# Designing a minibinder for a Planctomycetes polyketide cyclase

The target is the polyketide cyclase / dehydrase and lipid transport protein of Planctomycetes bacterium CA13.

Target sequence: MSYQILHSVCEAPLEIPSGDIDLRQWLFGLSDEEYQKCAKGHLAAGSSLMPDGTQTSVNVESVGGHLMIQHYLPEISLQNQLKLVSHSDCWLFHLWYVHLKVTWEIEVLPMSATKCLFQNTVVVEHDRLIMKVLTALFFGSMFLRKHNAAETPRFAENLVEMTLRKSENGSIAR

Starting binder: MKYYVKSKNKEFDSEEEFREFLRKRLEEKRKRFLNLEKISSSELREFHAIFQTLENGRPDEYFVKIE

Co-folded model of the target and the binder:
Amino acid sequence: MSYQILHSVCEAPLEIPSGDIDLRQWLFGLSDEEYQKCAKGHLAAGSSLMPDGTQTSVNVESVGGHLMIQHYLPEISLQNQLKLVSHSDCWLFHLWYVHLKVTWEIEVLPMSATKCLFQNTVVVEHDRLIMKVLTALFFGSMFLRKHNAAETPRFAENLVEMTLRKSENGSIAR
Amino acid sequence: MKYYVKSKNKEFDSEEEFREFLRKRLEEKRKRFLNLEKISSSELREFHAIFQTLENGRPDEYFVKIE
């Protein structure tokens, strides 16, 4: 049984055709440095590869005084849609260890021939009701919402920058 | 199927022995990350591989030998 702590949806417009974007290439290629630029509490990121070719992502962040490490495994991995699920390590106030289930869904939705919408959805769940009550009373979901709202436009900017850089490198580089 | 840990150059024929080694190492890394202000990419990569192997039952290429 799991209790939902947060369900946050944030969006940012992109001035680029949706067909130019590859979310898999972007997310699984995101470096520590680029991840750190996308939010105040982003500490580290990386990716890995399973023997069957499945790509996975890891990140470390400090949000609302809590240390969190996400170990994302894809449930949906498409050019325009990622749904990643993590059984995350969390240390409340950098002290008390708990497990959280985090679902991160990123989607690029066409708006016109030259524009699209970057949608960033985060769902956080816990298997104990007391954790839901504590986060409602003591800032957990508020800080998570603020964090998600702050990171979304920066992720969107990075996505466009990396997409354009890759396009330029493919046509010019060497 | 055999498993090995590249960083330790150690090979395991038993899945149970391999997983026990990984459980101990996972706990060591959890304690270490709590006390670090900066996390190295190599430590994070290994931590993630251990986690995926133990918690998701999906061996990461970091540990799996192709033979």

All structures and binding outcomes here are predictions, with no experimental measurements behind them.

## Mutant 1

Problem: Is the binder improved by Arg30 to Phe, Phe51 to Leu and Glu61 to Tyr?

Solution: It appears not; predicted binding worsens, with no reliable pose. In the retained parent sequence, Arg30 (first helix) salt-bridges target Asp89, Phe51 (second helix) packs against target His71 and His87, and loop residue Glu61 meets target Leu49. Any of the mutations could be responsible.

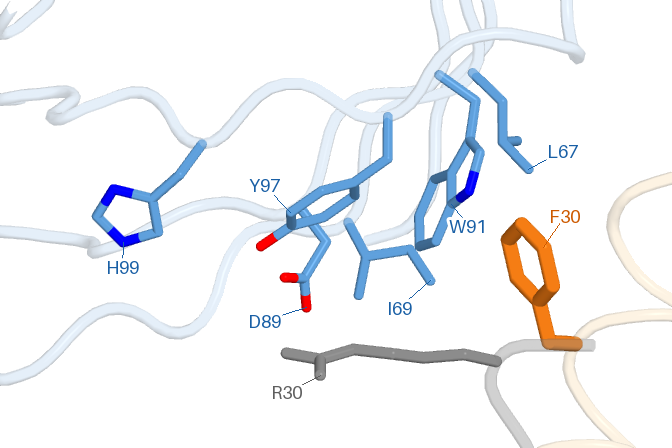
Arg30 to Phe near target Asp89 and Trp91, with the old side chain gray, the new orange and the target blue. The close-ups each come from a single predicted structure, whose polar contacts are dashed; the discussion ignores those that don't recur across predictions.

## Mutant 2

Problem: Will the mutant with Phe47 to Asn and Glu61 to Phe bind worse?

Solution: Yes, predicted binding is worse, and the parent sequence stays. Placement is uncertain, but small, polar asparagine may not replace second-helix Phe47's packing against target Ile69 and His71.

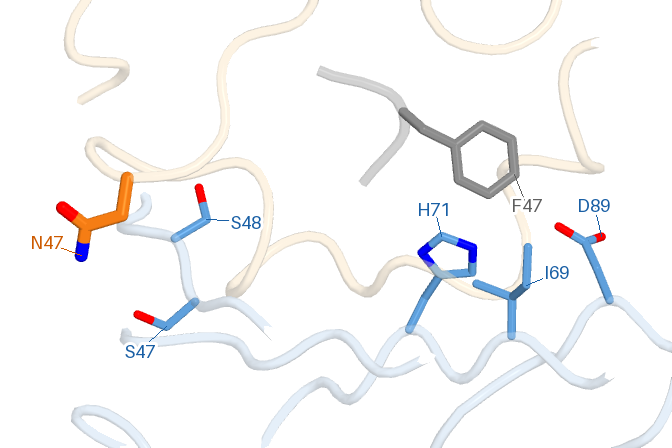
Phe47 to Asn, overlaid on the earlier pose, near target Ile69 and His71.

## Mutant 3

Problem: Would Arg30 to Met, Phe51 to Ile, Gln52 to Asn and Val64 to Tyr alter binding?

Solution: Yes, predicted binding weakens, so none is kept. No dependable pose emerges. Gln52 and Val64 only graze the target, making the better-connected positions 30 and 51 likelier suspects.

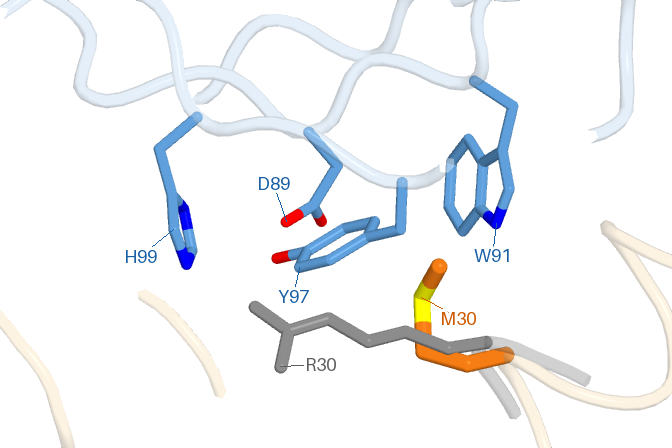
Arg30 to Met, overlaid on the earlier pose, near target Asp89 and Trp91.

## Mutant 4

Problem: Is binding lost with Ser41 to Lys and Phe51 to His?

Solution: No, predicted binding is gained, and this becomes the parent sequence. On the second helix, Ser41 only brushes target Asp32, whereas long, positive Lys41 packs against it and salt-bridges target Glu33. His51 preserves the ring packing on target His71 and His87 and adds a hydrogen bond to the latter's backbone. Either mutation could account for the gain.

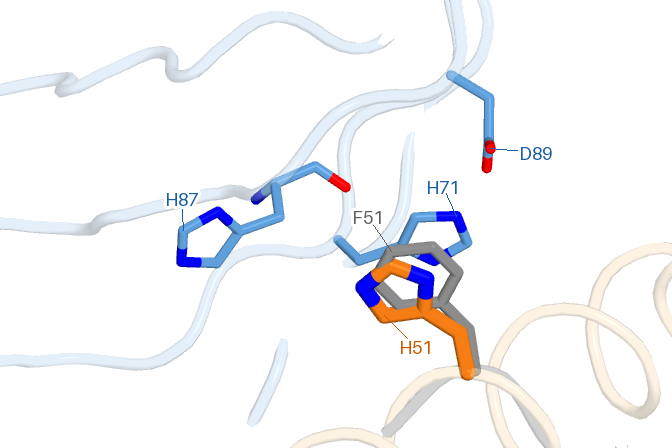
Phe51 to His beside target His71 and His87.

## Mutant 5

Problem: Is combining Phe33 to Ile, His51 to Phe and Gln52 to Leu harmful or helpful?

Solution: Harmful, the prediction suggests, so the parent sequence stands. Leu52 gains packing on target Thr56 and Leu73, but first-helix Ile33 loses target Trp91, and phenylalanine cannot make His51's hydrogen bond. The losses apparently outweigh the gain.

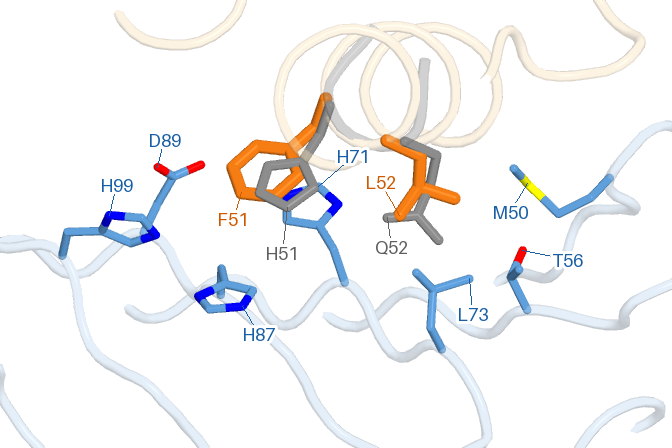
His51 to Phe and Gln52 to Leu near target Thr56, Leu73 and His87.

## Mutant 6

Problem: Is the binder improved by Arg45 to Leu and Phe47 to Gln?

Solution: It appears not; predicted binding hardly changes, and neither is kept. Position 45 makes little contact either way. Gln47 gives up packing on target Ile69, His71 and Asp89, so that ring seems dispensable, though a new hydrogen bond from Lys41 to target Ala45's backbone may compensate.

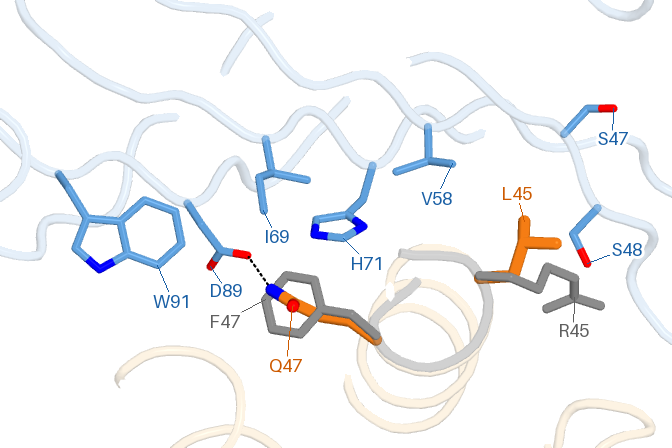
Phe47 to Gln and Arg45 to Leu near target Ser47, Ile69 and His71.

## Mutant 7

Problem: Will Arg30 to Val, Phe33 to Leu, Leu44 to Lys and Pro59 to Ile make binding worse?

Solution: Yes, far worse by prediction, and all are discarded. The pose is unresolved. Second-helix Leu44 normally rests on target Val58 and Val60, a greasy patch that probably suits a charge poorly.

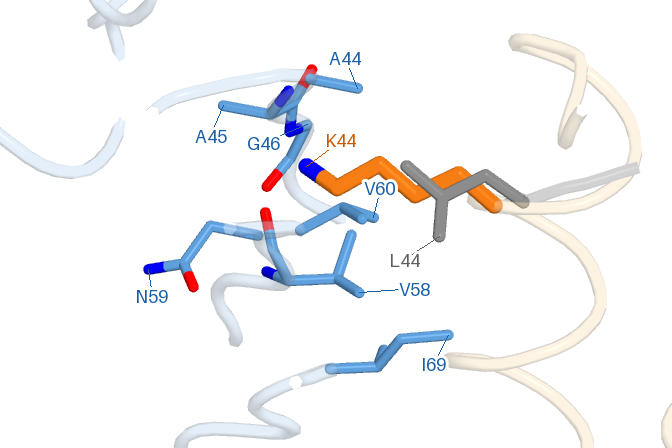
Leu44 to Lys, overlaid on the earlier pose, near target Val58 and Val60.

## Mutant 8

Problem: Would Leu44 to Tyr, Glu55 to Leu and Asn56 to Trp change binding?

Solution: Yes, predicted binding is much weaker, with no trustworthy pose, so the parent sequence remains. Glu55 and Asn56 only skim the target, while tyrosine may be too bulky for Leu44's place against the target valines.

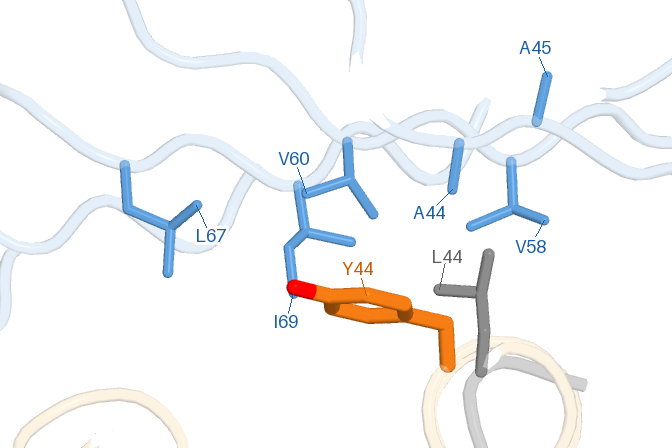
Leu44 to Tyr, overlaid on the earlier pose, near target Val58 and Val60.

## Mutant 9

Problem: Is binding lost with Arg30 to His, Phe33 to Leu and His48 to Lys?

Solution: Yes, predicted binding declines sharply, and the mutant is dropped. Its placement is unclear. Second-helix His48 hydrogen-bonds to target Thr56 and His71 while packing on target Val58, a double role that flexible lysine may not fill.

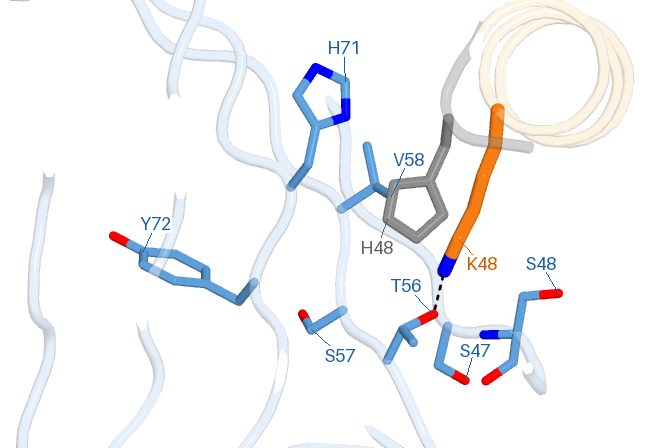
His48 to Lys near target Thr56, Val58 and His71.

## Mutant 10

Problem: Are Arg30 to Trp, His51 to Asn and Glu55 to Ser harmful or helpful together?

Solution: Very harmful, by prediction, and none carries forward. Without a credible pose the cause is uncertain, but both Arg30's salt bridge and His51's packing ring are removed.

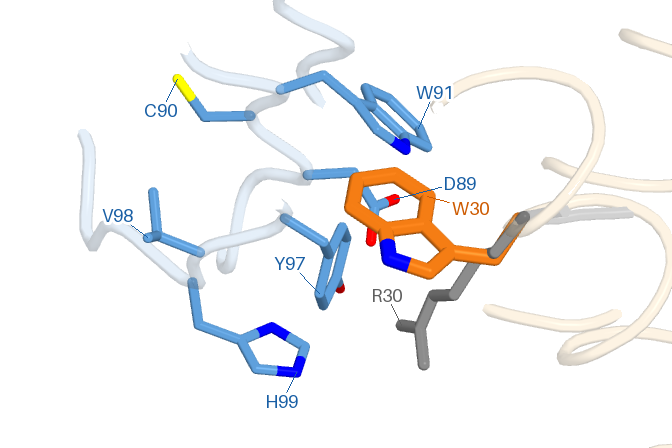
Arg30 to Trp, overlaid on the earlier pose, near target Asp89 and Trp91.

## Mutant 11

Problem: Is the binder improved by Lys41 to Arg, Leu44 to Lys, Glu55 to Pro and Glu61 to Trp?

Solution: It appears not; predicted binding worsens greatly, and the parent sequence holds. No pose is convincing. Lysine again replaces nonpolar Leu44, and proline may distort the second helix.

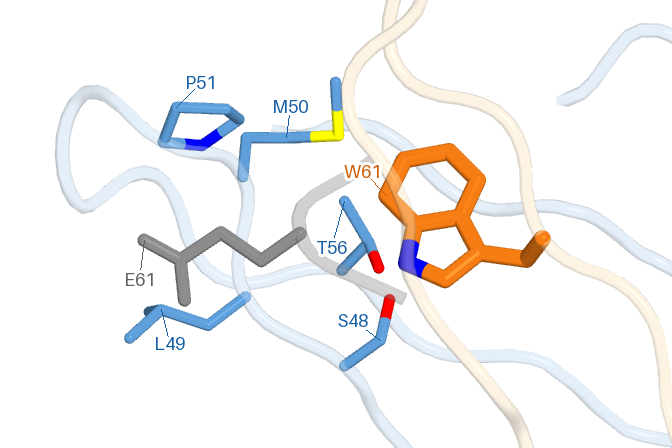
Glu61 to Trp, overlaid on the earlier pose, near target Leu49, Met50 and Pro51.

## Mutant 12

Problem: Will Phe47 to Leu, Ala49 to Asp, Gln52 to Leu and Asn56 to Tyr make binding worse?

Solution: No, predicted binding is better, giving a new parent sequence. Leu47 keeps only target Ile69, but Asp49 hydrogen-bonds to target Ser48 where alanine made no lasting contact. Glancing contacts become packing: Leu52 on target Met50 and Thr56, Tyr56 on target Met50 and Leu73. Covering this largely nonpolar patch plausibly helps, though no mutation is tested alone.

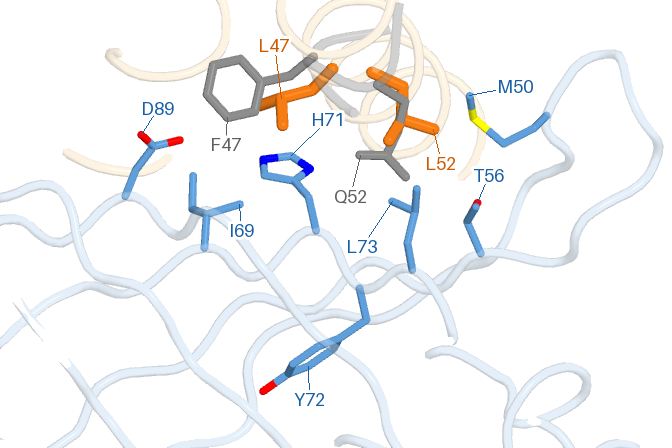
Gln52 to Leu and Phe47 to Leu near target Met50, Thr56 and Ile69.

## Mutant 13

Problem: Would Arg30 to Asn and Leu47 to Ile make any difference to binding?

Solution: No, essentially none is predicted, and the parent sequence stays. Asn30 still packs on target Trp91 without the salt bridge to target Asp89, and Ile47 loses target Ile69. Neither lost contact seems essential here, so the salt bridge alone may not explain earlier setbacks.

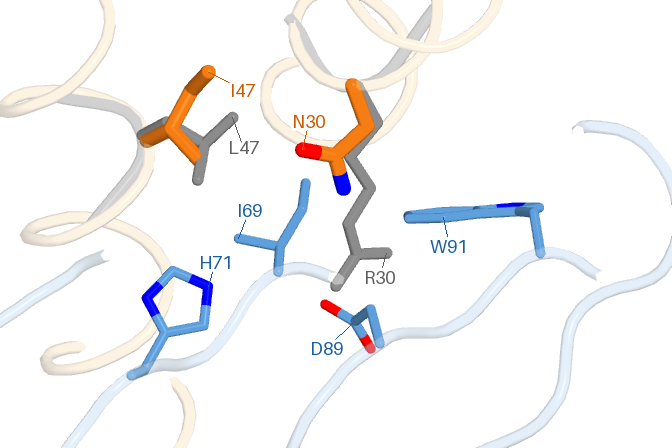
Arg30 to Asn and Leu47 to Ile near target Ile69, Asp89 and Trp91.

## Mutant 14

Problem: Is binding lost with Leu34 to Arg, Leu44 to Glu, Arg45 to Lys and His48 to Phe?

Solution: Yes, predicted binding falls steeply, and all are rejected. The pose is unreliable. Charges replace Leu44 and first-helix Leu34, which packs on target Leu67, Trp91 and His94, while phenylalanine cannot form His48's hydrogen bonds. Each could hurt.

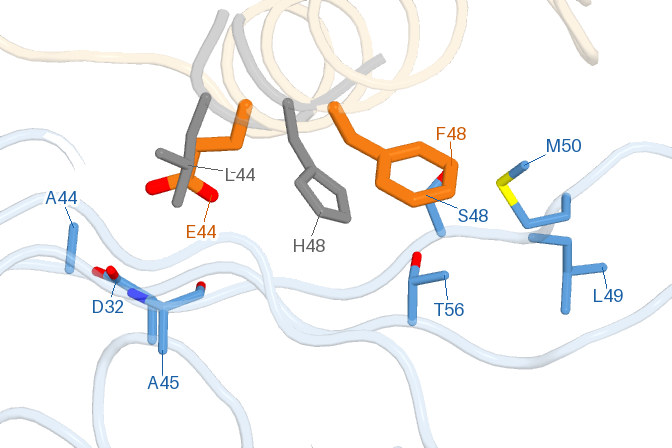
His48 to Phe and Leu44 to Glu, overlaid on the earlier pose, near target Ala44, Ala45 and Thr56.

## Mutant 15

Problem: Is combining Phe33 to Val, Glu55 to Ile and Glu67 to Asn harmful or helpful?

Solution: Neither, the prediction suggests, so none is adopted. Val33 keeps target Val60 and trades target Ala44 for Ile69. Ile55 gains packing on target His87 without evident overall benefit, and position 67 stays out of contact.

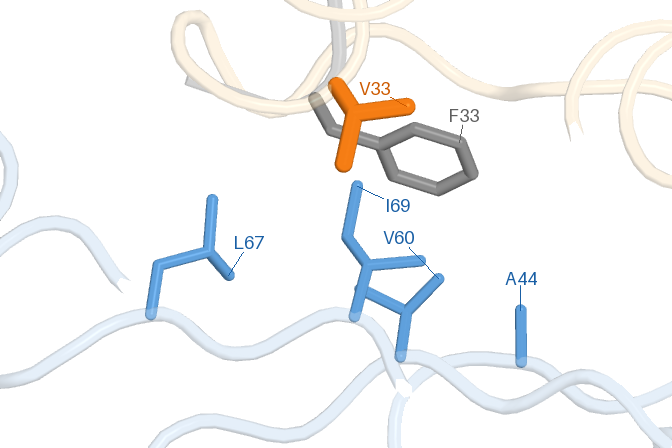
Phe33 to Val near target Ala44, Val60 and Ile69.

## Mutant 16

Problem: Is the binder improved by Phe33 to Ala, Leu36 to Gly, Glu55 to Tyr and Pro59 to Ile?

Solution: It appears not; predicted binding holds level, and the parent sequence remains. Ala33 loses packing on target Ala44 and Val60, and loop residue Gly36 loses target His94. Binder Ile39 moves onto target Val60, perhaps compensating. Positions 55 and 59 make no steady contact.

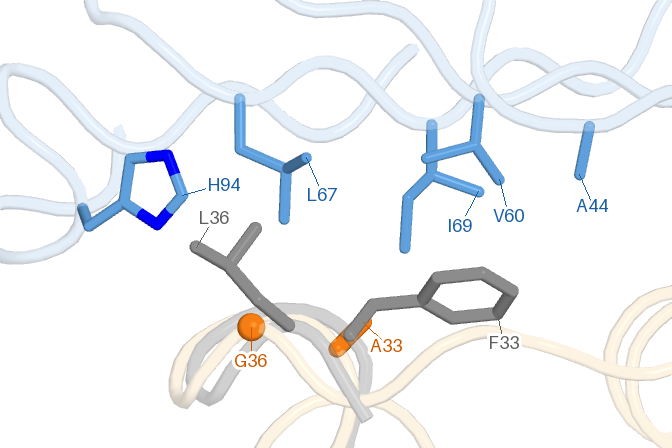
Phe33 to Ala and Leu36 to Gly near target Val60, Leu67 and His94.

## Mutant 17

Problem: Will Leu26 to Tyr, Arg30 to Tyr and Phe33 to Ile make binding worse?

Solution: No, predicted binding is better, and all three are kept. On the first helix, Leu26 makes no lasting contact, whereas Tyr26 both packs against and hydrogen-bonds to target His71 and Asp89. Its hydroxyl may make up for Arg30's lost salt bridge. Tyr30 retains target Trp91, and Ile33 lies on target Val60 and Leu67. Their separate contributions are unknown.

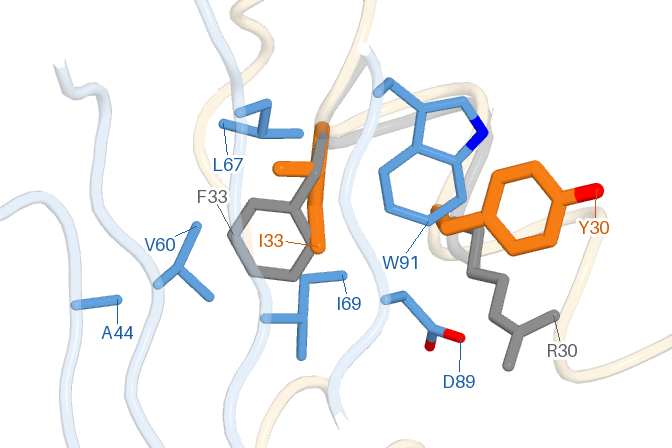
Phe33 to Ile and Arg30 to Tyr near target Val60, Leu67 and Trp91.

## What the predictions favor

Mutant 17 is the best design, with a confidently modelled interface and far better predicted binding than the start.

Final binder: MKYYVKSKNKEFDSEEEFREFLRKRYEEKYKRILNLEKISKSELRELHDIHLTLEYGRPDEYFVKIE

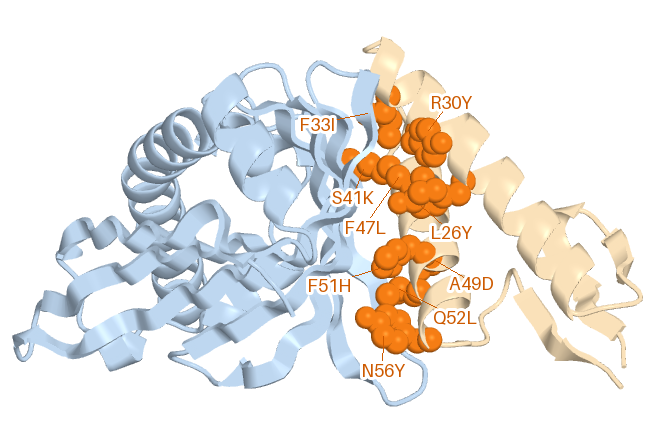
The final complex, target pale blue and binder pale orange, with side chains that differ from the start as orange spheres.

The predictions favor two helices laying nonpolar side chains across the target's strands: Leu44 on target Ala44, Ala45 and Val58; Leu34 on target Leu67, Trp91 and His94; and Leu52 and Tyr56 on target Met50 and Leu73. Around target His71, they favor rings that can also hydrogen-bond, namely Tyr26, His48 and His51. Lys41 supplies a positive charge for target Glu33, and Asp49 a polar partner for target Ser48.

Positions 30, 33 and 47 accept several side chains, depending on their neighbors. The changes to avoid are charge or extra bulk at 44, charge at 34, and replacing His48 or His51. Every mutant with such a change has weaker predicted binding, although each also carries other mutations.